Q: The target is a toxin from Actinomycetota, with this sequence: MRPQWGEVWWCDTVTAGRRPCVVLSRNAAISRLDKVLVVPATTTVRGLESEVELDPDHDAVPRWCVLNLDTPEVLPRSAFSERVGSLSFDRMQQVCRALAAAVDCR

The starting minibinder is: GKEEKEKRLEGELEDLQENLKNLEEFSEELKKKEELTDEDKDRFLRMAYLIFKRLQNLAYKMKRFGPSEEIVRRWAEFLDAAEGLFPEYEKKAR

The two are predicted to dock like this:
């Protein structure tokens, strides 16, 4: 199964071992490239504008966490092991705004 | 089940405890500065807002679920620690 934009997957990350990750790459890029841009989830809150809170009661994540869009990763498809689900479109709009903040494009 | 819910509550409490410790350390670091930047204030407020929001959510779950005595004791200890930071949050939020 191929990861799709806005999905949450368990991935072997470069920096932090196995983590839930949200797929940031657009689907057209995923179909053409071997590498996928993601943001790994963390439980550490830093108070940054680039952070998005995810709540397992409302989001497809295994536990409460934050996404820090200042620290995305590029992973090969071989790093993706298990699909958790998909974030809502509204949640992905928050992710996009946080990424814009992270790269100073607002 | 009951065991899975209690394990999830324990994990959430552990995450909150670690983040509260980080907020305490950040607060102490900020107290050493002669002048706080807008970014320093915004970071503190974002951390505090999220932590206290999660605290309220977990308090609701603790009342509804009724977990083991060990989890209840750890929750009480967490609330005691968090009480010291609530006045700082209210002061900086306004």
């Amino acid at each position: 199964m191929r990861p799709q934009w806005g999905e949450v997957w368990w991935c072997d990350t470069v920096t932090a071992g196995r983590r839930p990750c949200v797929v940031l790459s657009r689907n057209a890029a995923i179909s053409r490239l071997d590498k996928v841009l993601v943001v790994p989830a963390t439980t550490t809150v830093r108070g940054l504008e680039s952070e998005v809170e995810l709540d397992p009661d409302h989001d497809a994540v295994p536990r409460w966490c934050v996404l820090n869009l200042d620290t995305p990763e590029v992973l090969p498809r071989s790093a993706f092991s298990e699909r958790v689900g998909s974030l809502s479109f509204d949640r992905m709009q928050q992710v996009c705004r946080a990424l814009a903040a992270a790269v100073d494009c607002r | 089940g009951k065991e899975e819910k209690e394990k999830r509550l324990e994990g959430e409490l552990e995450d909150l405890q670690e983040n509260l410790k980080n907020l305490e350390e950040f607060s102490e670091e900020l107290k050493k500065k002669e002048e706080l930047t807008d970014e320093d204030k915004d970071r503190f407020l974002r951390m505090a807002y999220l932590i206290f929001k999660r605290l309220q959510n977990l308090a609701y779950k603790m009342k509804r679920f009724g977990p083991s005595e060990e989890i209840v004791r750890r929750w009480a200890e967490f609330l005691d620690a968090a009480e010291g930071l609530f006045p700082e949050y209210e002061k900086k939020a306004r």

A: Every structure and change in binding discussed here is a computational prediction, not a measurement.

Q: What does R8K+G11E do in the binder's first helix?

A: Predicted binding is essentially unchanged, so the starting design remains the current lead. Position 8 makes no lasting contact as arginine or lysine, and Glu11 only grazes the target's Arg63, as the glycine does.

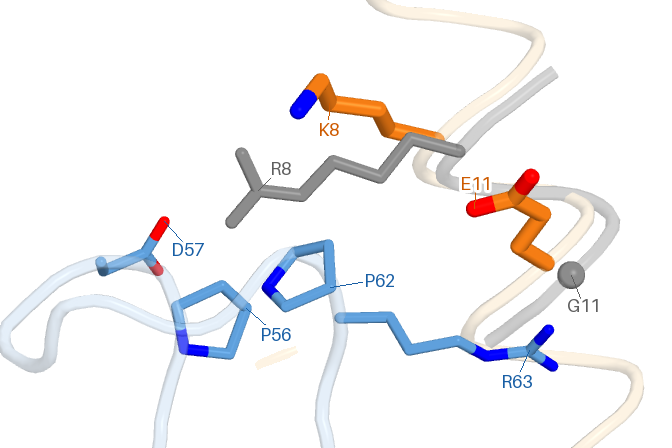
G11E and R8K with target Pro56, Asp57, Pro62 and Arg63; old side chains are gray, new ones orange and target residues blue. The close-ups each come from a single predicted structure, whose polar contacts are dashed; the text counts only contacts that most of the models share.

Q: How about N19T+M47L, one mutation in each of the first two helices?

A: It is a predicted loss, and is set aside. The binder's Asn19 hydrogen-bonds to the backbone of target Thr43 and Val45, whereas threonine only rests against Val45. Leu47 keeps methionine's packing on target Val45 and Arg46 and adds Gly47, so the missing hydrogen bonds are the likelier cause.

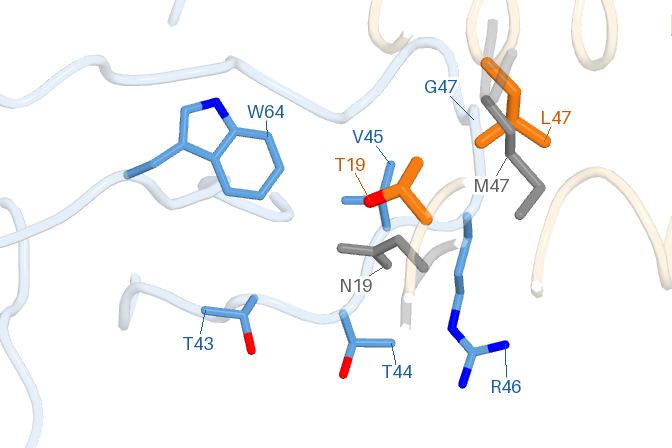
N19T and M47L beside the target loop from Thr43 to Gly47.

Q: What happens with D15P+N57Y?

A: This mutant is expected to be a stronger binder and becomes the current lead. In the first helix, Pro15 still lies against target Thr43 but gives up aspartate's salt bridge to Arg63. In the second, Tyr57 hydrogen-bonds to target Asp57, which the shorter asparagine hardly reaches. The binder's Leu16 also settles against target Trp64. Either mutation could be responsible.

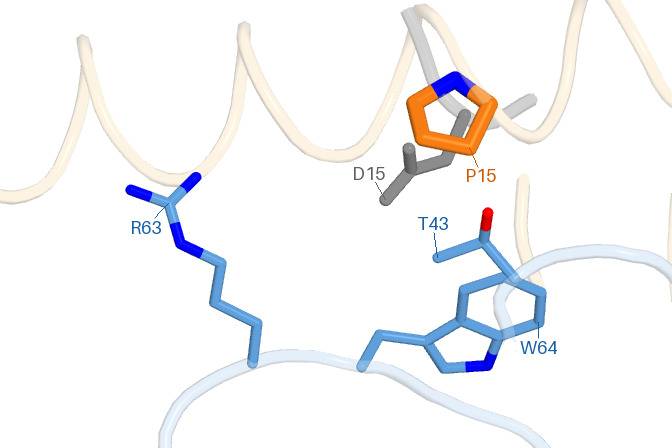
D15P with target Thr43, Arg63 and Trp64.

Q: And L16A+M47V on that background?

A: Predicted affinity is much lower, and the lead stands. Ala16 loses leucine's contact with target Trp64. Val47 still touches target Val45 and Arg46, while the binder's own Arg46 leaves target Glu49. Shrinking both hydrophobic side chains may loosen the fit.

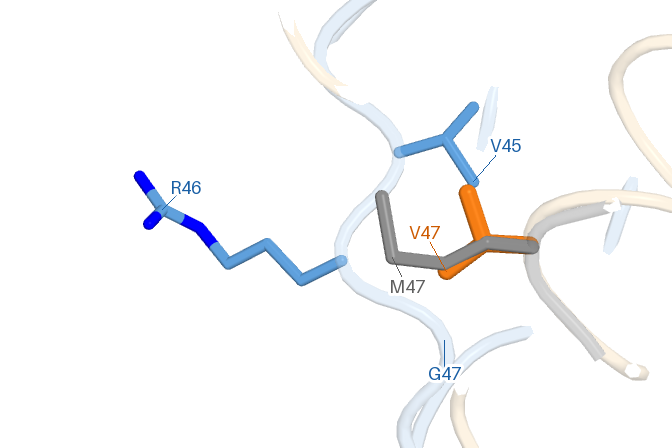
M47V with target Val45, Arg46 and Gly47.

Q: What about N19Y+M47E?

A: That brings a large predicted loss, so neither mutation is kept. The mutant has no reliable placement on the target, leaving its contacts unknown. Plausibly, tyrosine cannot reproduce Asn19's bonds to the target backbone, and glutamate puts a charge where methionine covers the target's nonpolar Val45.

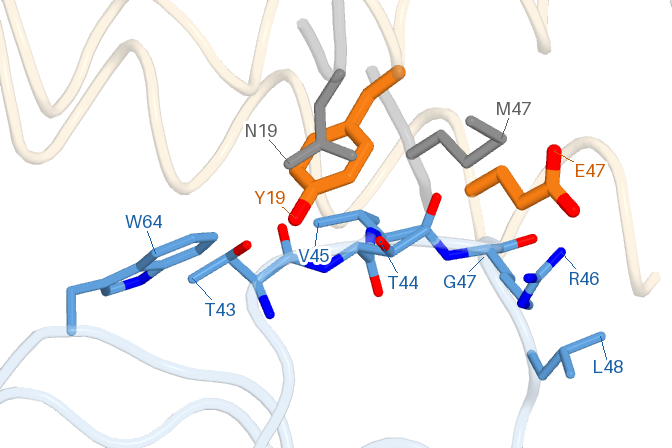
N19Y and M47E laid onto the lead's pose, with target Thr43 to Leu48 and Trp64.

Q: How does L50A+K61A fare in the second helix?

A: Predicted binding is far weaker, and the mutant is dropped. In the lead, Leu50 nestles among target Val45, Glu53 and Trp64, and Lys61 forms a salt bridge with target Asp57. Alanines would probably forfeit both interactions, though the modelled complex is too uncertain to show it.

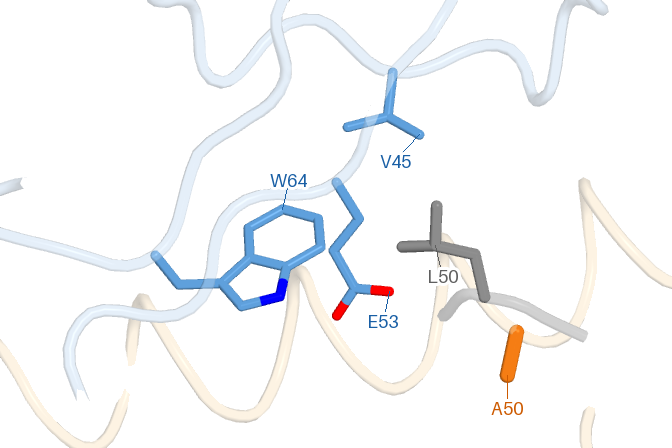
L50A with target Val45, Glu53 and Trp64.

Q: What comes of N19D+Y57I?

A: It is expected to be a much weaker binder and is not kept. No dependable binding geometry emerges. Aspartate resembles asparagine in shape but lacks the amide NH2 that can donate to backbone carbonyls, and isoleucine lacks the hydroxyl Tyr57 offers target Asp57. Either absence could matter.

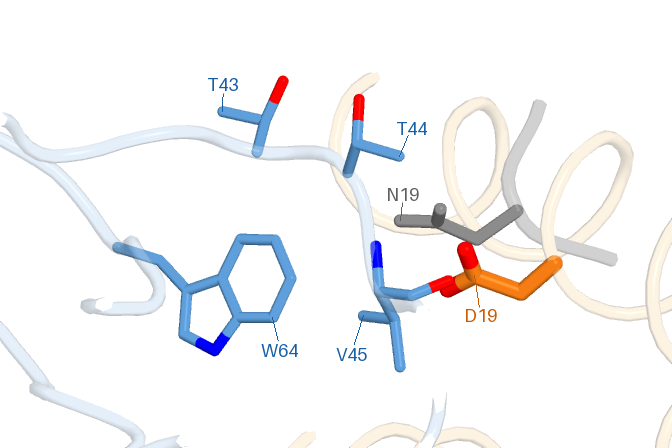
N19D laid onto the lead's pose, with target Thr43, Thr44, Val45 and Trp64.

Q: R46Y+R54F swaps two second-helix arginines for aromatics. What follows?

A: Predicted affinity is about level, so the current lead stays. The binder's Arg46 bonds to the backbone of target Gly47 and touches Glu49; Tyr46 instead lies along Gly47, Leu48 and Glu51, bonding to the Glu51 backbone. Phe54 keeps arginine's packing on target Trp64 but loses its salt bridge to Asp55. The binder's Leu16 and Leu50 also leave Trp64 as packing forms elsewhere, so gains and losses may cancel.

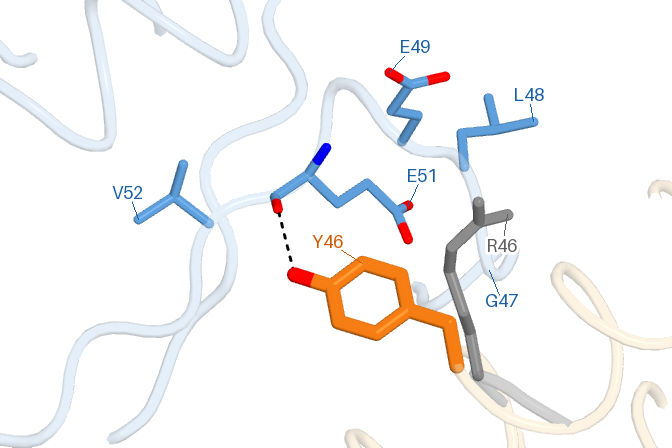
R46Y with target Gly47, Leu48, Glu49 and Glu51.

Q: And two tyrosines, E12Y+L50Y?

A: The predicted loss is large, and both are discarded. Tyr12 still touches target Trp64 but lacks glutamate's hydrogen bond to its backbone. Tyr50 holds target Val45 and Glu53 but not Trp64. The binder shifts, separating its Met47 from target Val45 and its Arg54 from target Asp55. The ring may be too bulky for leucine's spot.

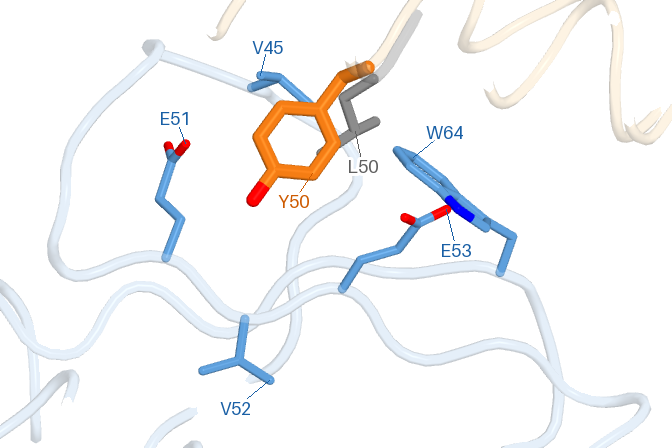
L50Y with target Val45, Glu51, Glu53 and Trp64.

Q: What does N19Y+R54N give?

A: Predicted binding is much weaker, leaving the lead in place. The binder cannot be positioned with confidence. Asn54 is probably too short to span target Asp55 and Trp64 as arginine does, but this is again an unplaced mutant carrying N19Y, which casts suspicion on losing Asn19.

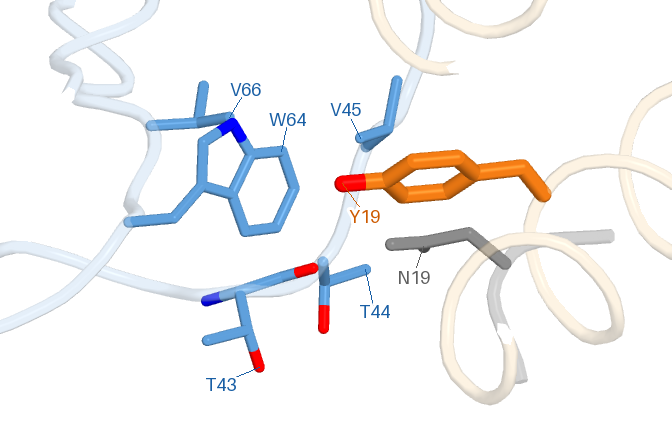
N19Y laid onto the lead's pose, with target Thr43, Thr44, Val45 and Trp64.

Q: How about R46V+K61R?

A: Predicted affinity is lower, so it is passed over. Val46 touches target Gly47 but loses arginine's backbone hydrogen bond there and its reach to Glu49. Arg61 preserves lysine's salt bridge with target Asp57. That points tentatively to position 46, although the binder's Leu50 also slips off target Trp64.

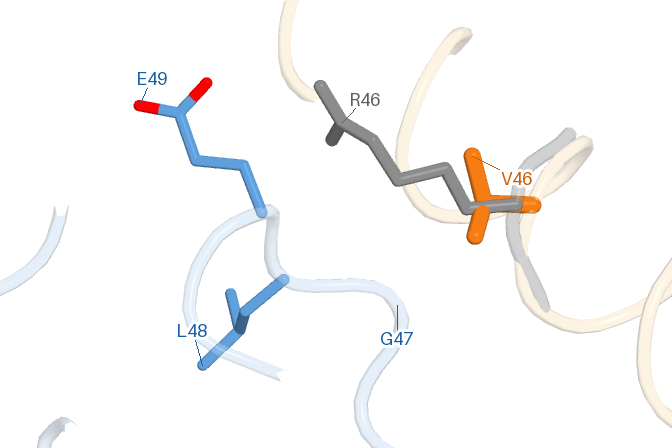
R46V with target Gly47, Leu48 and Glu49.

Q: What is the result of R46F+M47Q?

A: It is a large predicted loss, and the lead is retained. Phe46 covers target Gly47 and Leu48, but its ring cannot replace arginine's hydrogen bond. Gln47 keeps methionine's contacts and adds a bond to the target's Val45 backbone, while the binder's Leu50 loses target Glu53 and Trp64. These mixed changes do not fully explain the size of the drop.

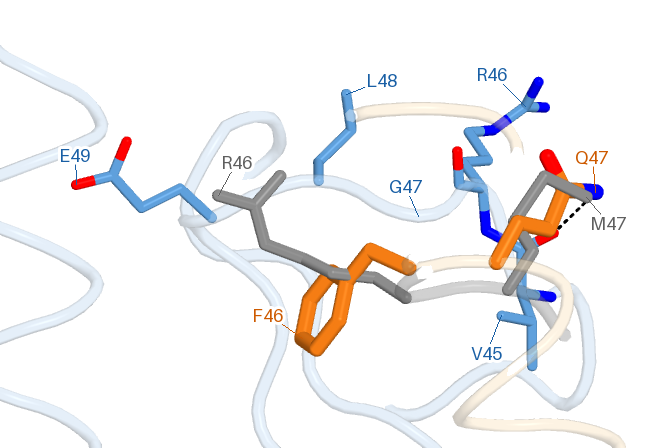
M47Q and R46F along target Val45 to Glu49.

Q: And E12G+R54Q?

A: Predicted binding hardly moves, and neither is carried forward. Gly12 gives up glutamate's contacts with target Trp64; Gln54 stays against Trp64 without the salt bridge to target Asp55. The binder shifts and finds new packing on target Val45, Glu51 and Glu53, which may compensate. Its Glu12 and Arg54 thus look replaceable here.

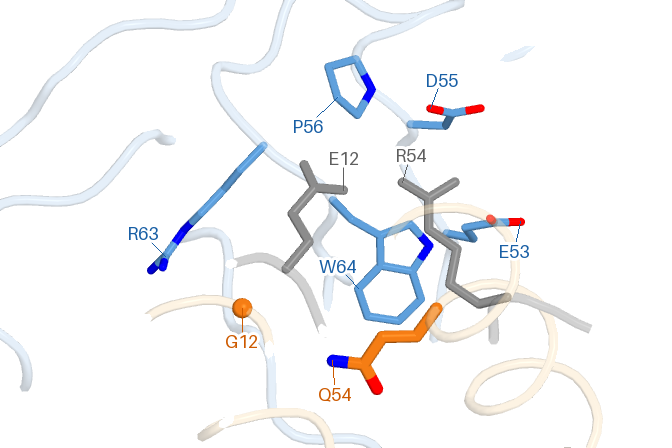
R54Q and E12G with target Glu53, Asp55, Arg63 and Trp64.

Q: What does K53R+Y60R do in the second helix?

A: It yields a predicted gain and becomes the current lead. Neither Lys53 nor Tyr60 has a persistent target contact in the previous lead. Now Arg53 packs and forms a salt bridge with target Glu53, and Arg60 pairs with target Asp55 and Asp57. Long, positive side chains appear to suit this acidic patch. Meanwhile, the binder's Arg54 gains a bond to the target's Thr43 backbone, and Asn19 loses its bond to target Val45.

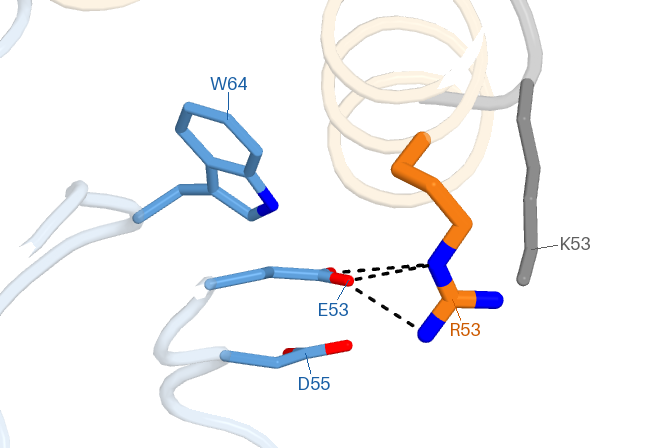
K53R with target Glu53, Asp55 and Trp64.

Q: From there, what about R46A+R53E?

A: This mutant is expected to be a far weaker binder and is rejected. Ala46 touches only target Gly47, losing the backbone bond and the contact with Leu48. The binder's new Glu53 makes no stable contact and is probably repelled by the target's Glu53, the arginine's former partner.

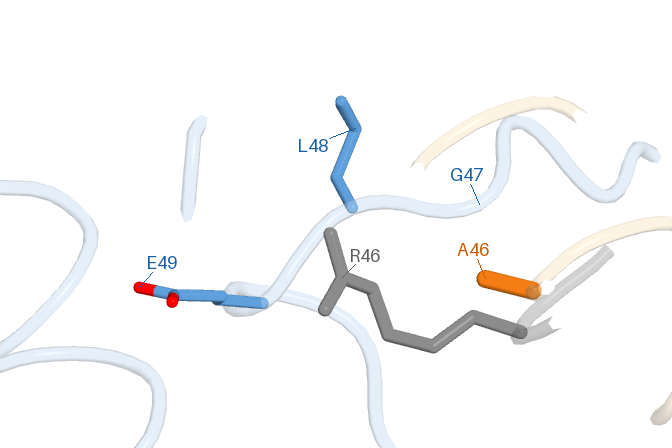
R46A with target Gly47, Leu48 and Glu49.

Q: How does N22R+R53L compare?

A: Predicted affinity is far lower, so the lead holds. In the first helix, Arg22 rests on target Thr44, which asparagine only brushes. Leu53 still touches target Glu53 but cannot form the salt bridge, suggesting that charge matters beyond packing. The binder's Leu50 also loses target Trp64, and Arg54 its bond to target Thr43.

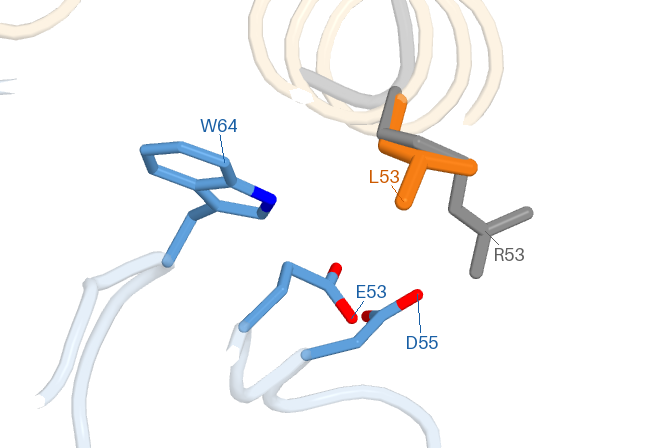
R53L with target Glu53, Asp55 and Trp64.

Q: What happens with R8E+R46K?

A: Predicted binding is stronger, making this the current lead. Lys46 trades arginine's hydrogen bond to target Gly47 for bonds to the backbone of Leu48 and Glu51, and lies against all these residues. A close approach of like charges, binder Glu39 and target Glu49, also disappears. Position 8 stays off the interface, so lysine is the likelier contributor, though it is not tested alone.

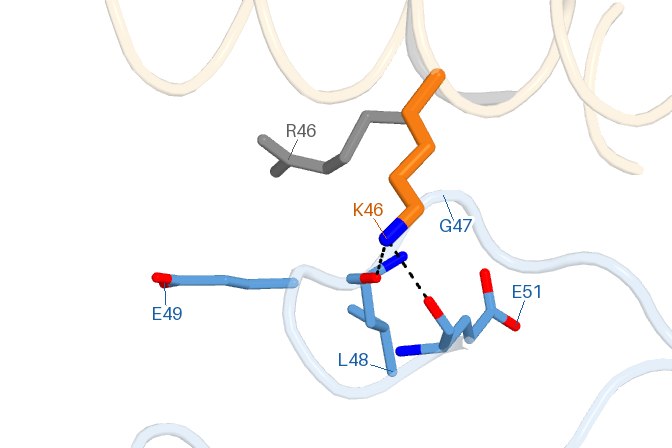
R46K with target Gly47, Leu48, Glu49 and Glu51.

Q: And E18L+R54Y?

A: That is a predicted loss, and is not adopted. In the first helix, Leu18 loses glutamate's hydrogen bond to target Thr44. Tyr54 stays on target Trp64 but drops arginine's packing and backbone bond at Thr43. Since earlier leads tolerate phenylalanine or glutamine at 54, the cost may lie at position 18 or in the more recently acquired Thr43 bond.

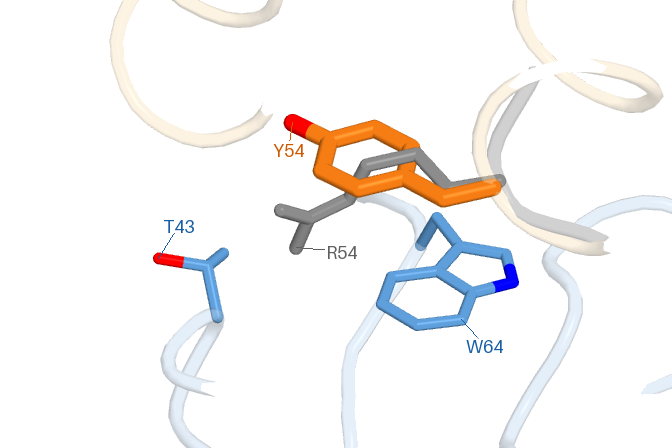
R54Y with target Thr43 and Trp64.

Q: Which design comes out best overall?

A: The one carrying R8E+D15P+R46K+K53R+N57Y+Y60R, expected to be a much stronger binder than the start: GKEEKEKELEGELEPLQENLKNLEEFSEELKKKEELTDEDKDRFLKMAYLIFRRLQYLARKMKRFGPSEEIVRRWAEFLDAAEGLFPEYEKKAR

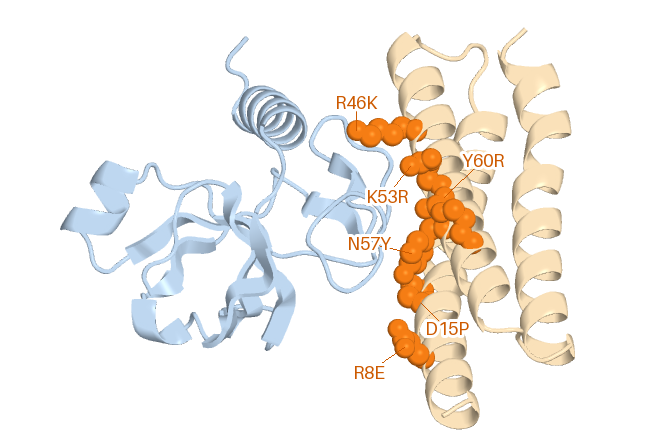
The final complex, with the target pale blue, the binder pale orange and side chains that differ from the start as orange spheres.

Q: What does this target want from a binder?

A: Along the target stretch from Thr43 to Glu51, the predictions favor side chains that donate hydrogen bonds to backbone, notably the binder's Asn19 and Lys46, supported by Arg43 and Arg54. Beside them, they favor medium-sized hydrophobic residues: Met47 against target Val45, and Leu50 between target Val45 and Trp64. Facing the target's acidic Glu53, Asp55 and Asp57, they favor arginines at binder positions 53, 60 and 64, with Tyr57 ending up against target Pro56 and Trp64.

They disfavor replacing the binder's Asn19, shrinking Leu16, making Leu50 much smaller or larger, putting small or polar residues at 47, using nonpolar ones at 46, and removing the positive charge at 53. Because the mutations come in pairs, each of these preferences is an inference.